The surface this antibody Fv covered on its target, a DUF6950 domain-containing protein, was a short helical stretch and the loops on either side, rich in lysine and arginine. All the structures and effects described here came from comparing computed models of the complex, and none was measured.

The target sequence was: MKHPDWEKRLVAVTERHLRTPCVWGEDDCLLTVADAIEAMTGTDHAADIRGKYKSKTGAYRLIKKRGYPDLASVLGSLFEGIPPAIAMRGDVGIYDSTAGYFTEYGFALKADDGLRFIPRTMVDKAFKVT

The starting Fv was: VH: QVQLQESGPGLVKPSETLSLTCTVSGFSVSNADWHWVRQAPGKGLEWLGVIYSKGATDYNTPFTSRLTISVDTSKNQFSLKLSSVTAADTAVYYCAREDDDYLAHWGQGTLVTVSS VL: EIVLTQSPDFQSVTPKEKVTITCRASQSVSKGLHWYQQKPDQSPKLLIKHADKLESGIPSRFSGSGSGTDFTLTINSLEAEDAATYYCQQWLSPPMTFGQGTKLEIK

Binder residues carry H: or L: for the heavy or light chain, and target residues have no prefix. Numbering runs sequentially along each chain rather than following an antibody scheme.

In the starting model, heavy-chain acids formed salt bridges along the helix: H:D33 with K65, H:D58 with K64, and H:E98 with R61 and K65. In CDR-H2, H:Y52 lay across R61, K64 and K65, while H:A56 touched K64 and H:K54 touched G67. CDR-L3 covered the other end of the patch, with L:W91 against R61, L:L92 against K54 and L:S93 hydrogen-bonded to S55. L:P94 rested on T57, G58 and R61 and made a backbone hydrogen bond to T57.

When L:K31D was introduced, the prediction was tighter binding. Neither lysine nor aspartate made a lasting target contact from this CDR-L1 position. Next door, L:S30 gained a hydrogen bond to K54, while the bridge from H:E98 to R61 and the backbone bond from L:P94 to T57 disappeared. That trade did not clearly explain the gain, though replacing a positive charge with a negative one may have suited so basic a surface even at a distance. This variant became the current lead.

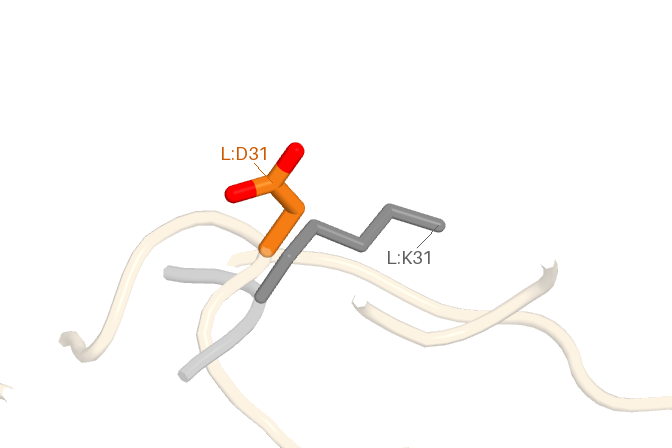
L:K31D is shown with the old side chain in gray and the new one in orange, with no target residue (blue in the close-ups) near enough to be drawn. Only one of the repeated predictions is pictured each time, with dashes for its possible hydrogen bonds; only those that persist from model to model count as bonds in the text.

If tested, L:L92Q was expected to come out far behind the current lead. The leucine in CDR-L3 had leaned on target K54, and with glutamine there the Fv could not be placed reliably. Lysine has a long hydrocarbon stem beneath its charge, and a polar amide was probably a poorer partner for that stem. The leucine stayed.

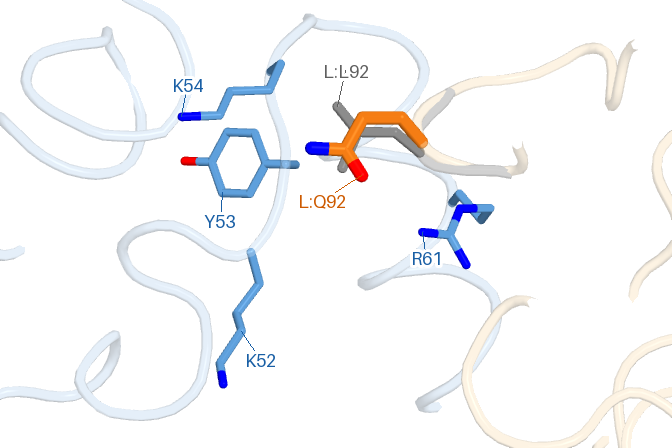
L:L92Q is shown with target residues K52, Y53, K54 and R61.

For H:D33K, the computed verdict was strongly destabilizing for binding. The aspartate in CDR-H1 had paired with K65, whereas the variant gave no trustworthy binding arrangement. The likely cause was that the charge reversal turned an attraction into a repulsion, and the mutation was dropped.

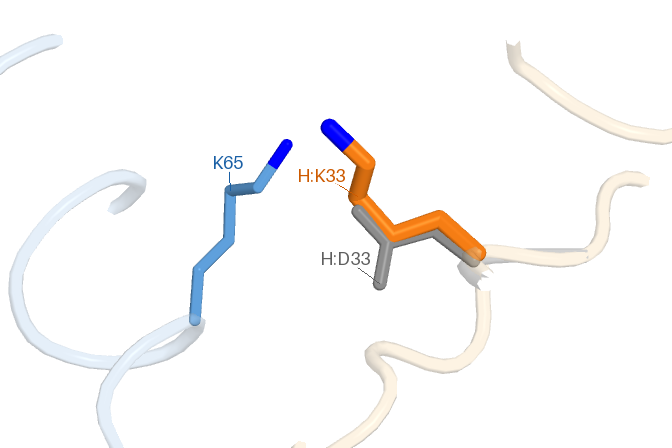
H:D33K is shown with target residue K65.

With L:L92D in place, the model pointed to much looser binding. Where leucine had nestled against K54, aspartate left the whole complex uncertain. An acid beside a lysine looked reasonable on paper, but this position seemed to need nonpolar contact, which a short, charged side chain could not supply. The current lead was unchanged.

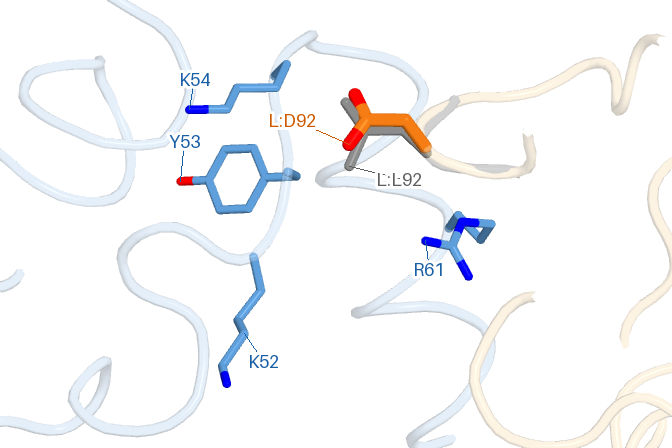
L:L92D appears alongside K52, Y53, K54 and R61 of the target.

L:L92F was predicted to finish well behind the current lead. Phenylalanine kept the position hydrophobic, yet no dependable pose emerged to show what became of the K54 contact. Together with glutamine and aspartate, it suggested that leucine's size and branched shape mattered as well as its greasiness. This mutation was also set aside.

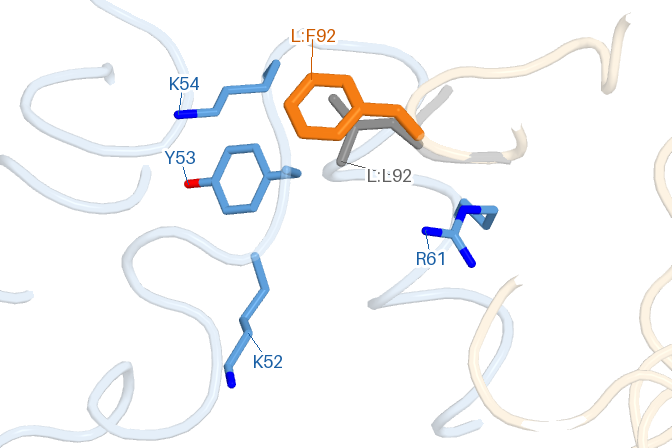
L:L92F is drawn with target residues K52, Y53, K54 and R61.

The change H:A56L was judged stabilizing for binding in the model. Alanine at this CDR-H2 position had reached only K64. Leucine kept that contact and extended to G67, Y68 and P69 in the loop after the helix, plausibly filling space that a methyl group had left open. Elsewhere, H:D101 gained a salt bridge to R61 and L:P94 recovered its backbone bond to T57, while L:S30 lost its bond to K54. The current lead now carried L:K31D + H:A56L.

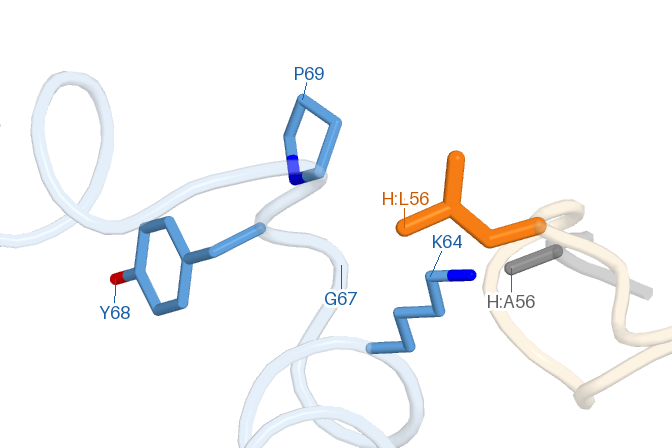
H:A56L is shown with target residues K64, G67, Y68 and P69.

Introducing H:K54W gave much weaker predicted binding. In the current lead, this CDR-H2 lysine lay against R66 and G67, where the helix ended. Tryptophan met K65 instead, and the Fv sat differently on the target. A bulky, rigid ring may not have fitted where the slender lysine had, and it was not kept.

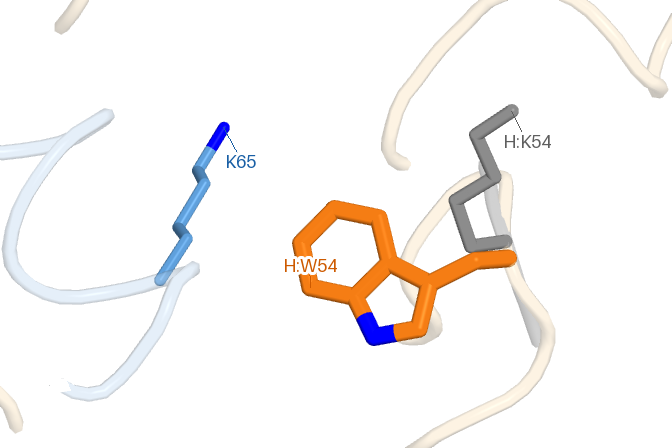
H:K54W appears with K65 of the target.

In a test, L:P94F was expected to come out level with the current lead. Proline had contacted T57 and R61 and made the backbone bond to T57, whereas phenylalanine only grazed T57. Meanwhile H:D33 settled against K65, and H:E98 took over from H:D101 as the salt-bridge partner of R61. Those shifts may have offset the local loss, but with no net gain the proline stayed.

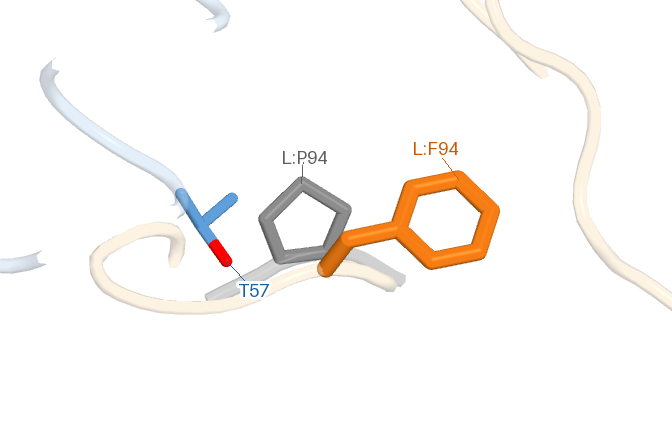
L:P94F is drawn with target residue T57.

On H:K54D, the modelled verdict was a large loss of binding stability. Aspartate held no consistent contact where lysine had touched R66 and G67, and the binding orientation changed. Extra negative charge was therefore no general recipe for this basic patch. Since both a large aromatic and a short acid fared badly, lysine's reach and flexibility were probably what counted, and it was retained.

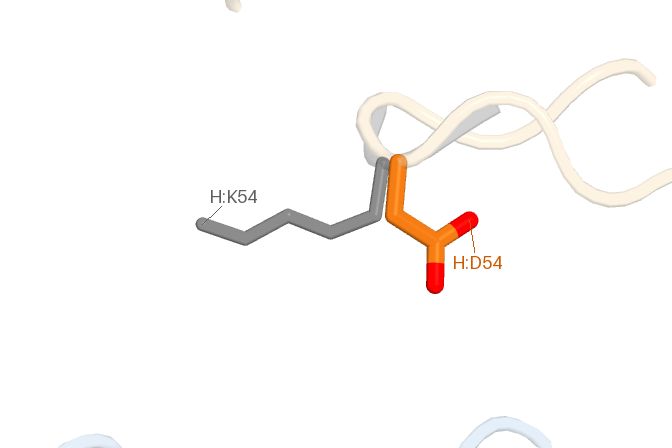
H:K54D is shown with no target residue close enough to be drawn.

Once H:D58Y was introduced, predicted binding became far looser. The CDR-H2 aspartate had formed a salt bridge with K64, and the tyrosine variant had no convincing placement on the target. Loss of the charge pair, the added bulk or both could have been responsible. The current lead kept its aspartate.

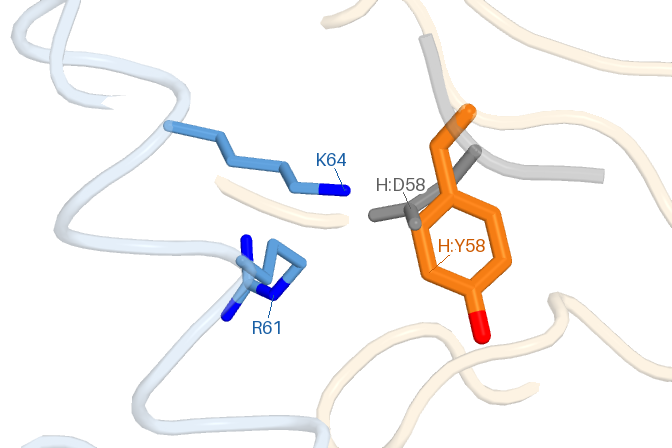
H:D58Y is shown with target residues R61 and K64.

L:W91I was predicted to come out far ahead of the current lead. Tryptophan in CDR-L3 had lain against R61 and made a backbone hydrogen bond to it. Isoleucine kept the packing without that bond, and H:E98 regained its salt bridge to R61. One reading was that the smaller side chain let the arginine settle between the CDR-H3 acids H:E98 and H:D101. The mutation was carried forward, making the current lead L:K31D + H:A56L + L:W91I.

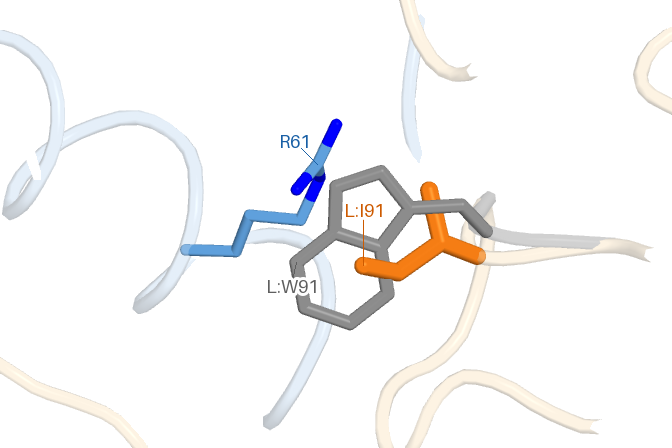
L:W91I appears with R61 of the target.

For H:Y52L, the computed effect on binding was severely destabilizing. Tyrosine had spanned R61, K64 and K65, but leucine touched only K65, in an altered pose. The broad aromatic ring probably served as a platform for those long cationic side chains in a way that leucine could not. The tyrosine remained.

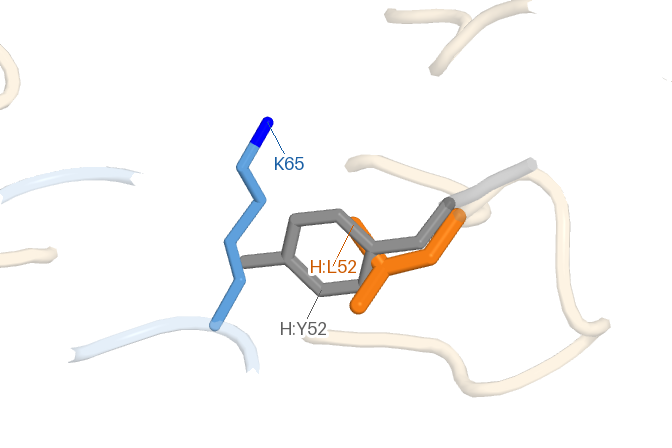
H:Y52L is drawn with target residue K65.

Putting in H:E98G led to looser binding in the prediction. Glutamate had bridged from CDR-H3 to R61 and K65, and glycine made no persistent target contact. H:D100 picked up a backbone hydrogen bond to R61, which apparently did not make up for the missing charge pairs. The variant was not taken further.

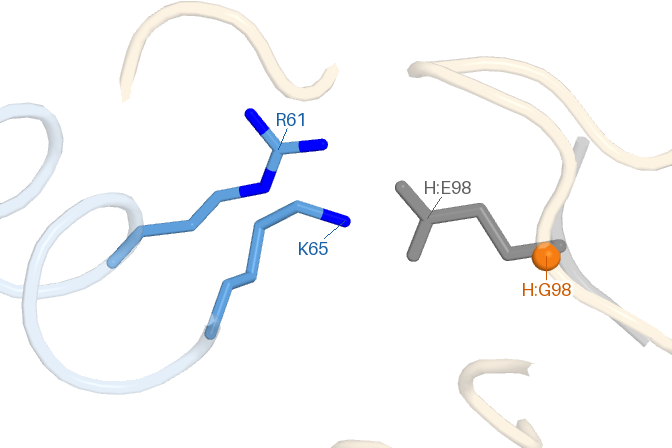
H:E98G is shown with target residues R61 and K65.

If tested, L:P94K was expected to trail the current lead. Lysine preserved the backbone bond to T57 but gave up proline's packing against T57 and R61, and neighbouring L:S93 lost its hydrogen bond to S55. Phenylalanine had been tolerated here in an earlier lead, so losing the proline was probably not the whole story. A positive charge near R61 may have added to the cost, and proline was kept.

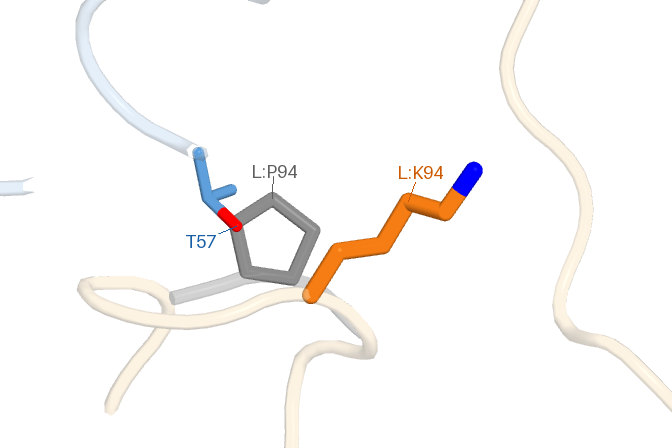
L:P94K appears with T57 of the target.

The verdict on H:S53R was neutral for predicted binding. Serine at this CDR-H2 position had only brushed K65, and arginine brought a like charge close to it. The contacts did not explain why this carried no clear penalty, although nearby acids or solvent may have softened the repulsion. The mutation was not adopted.

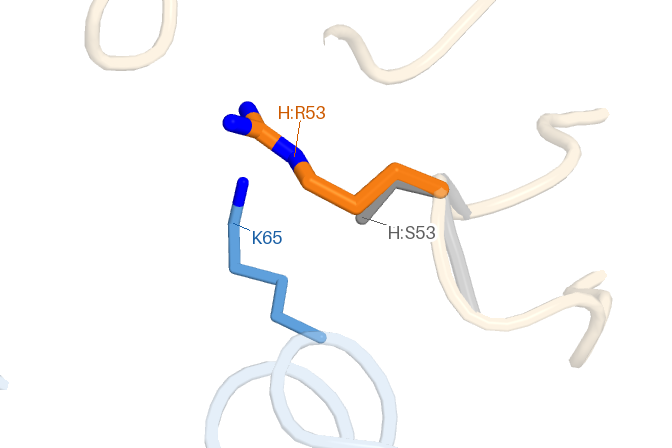
H:S53R is drawn with target residue K65.

The best design overall was L:K31D + H:A56L + L:W91I, which had a confidently modelled interface and was predicted to bind far better than the starting Fv.

Its sequence was: VH: QVQLQESGPGLVKPSETLSLTCTVSGFSVSNADWHWVRQAPGKGLEWLGVIYSKGLTDYNTPFTSRLTISVDTSKNQFSLKLSSVTAADTAVYYCAREDDDYLAHWGQGTLVTVSS VL: EIVLTQSPDFQSVTPKEKVTITCRASQSVSDGLHWYQQKPDQSPKLLIKHADKLESGIPSRFSGSGSGTDFTLTINSLEAEDAATYYCQQILSPPMTFGQGTKLEIK

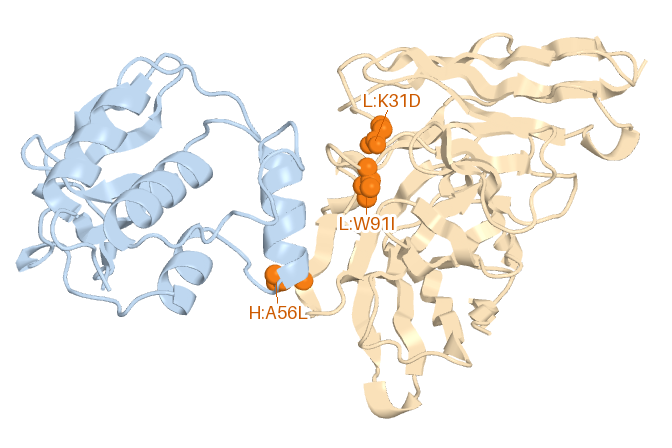
The whole final complex is shown with the target in pale blue, the binder in pale orange and the side chains changed by L:K31D + H:A56L + L:W91I as orange spheres.

Taken together, the predictions favored a binder that met R61, K64 and K65 with well-placed acids, at H:33, H:58 and H:98, around an aromatic ring at H:52. H:D101 also paired with R61, the backbone of H:T57 bonded to K64 and L:S93 bonded to S55, though none of these was varied. Around that charged core, the models preferred medium-sized aliphatic side chains: leucine at H:56 to reach the loop from G67 to P69, isoleucine at L:91 against R61, and leucine at L:92 against K54. They also favored keeping the long, flexible lysine at H:54 and having an acid at L:31, just outside the contact area. There was some latitude at H:53, which accepted arginine, and at L:94, where phenylalanine matched proline.

The changes to avoid, as far as the predictions went, were removing the core acids, placing lysine at H:33 or L:94, trading the H:52 ring for leucine, putting tryptophan or aspartate at H:54, and making L:92 polar, charged or aromatic. Even on a surface this positive, negative charge was favored only in particular places, and elsewhere the fit of the side chain appeared to matter more.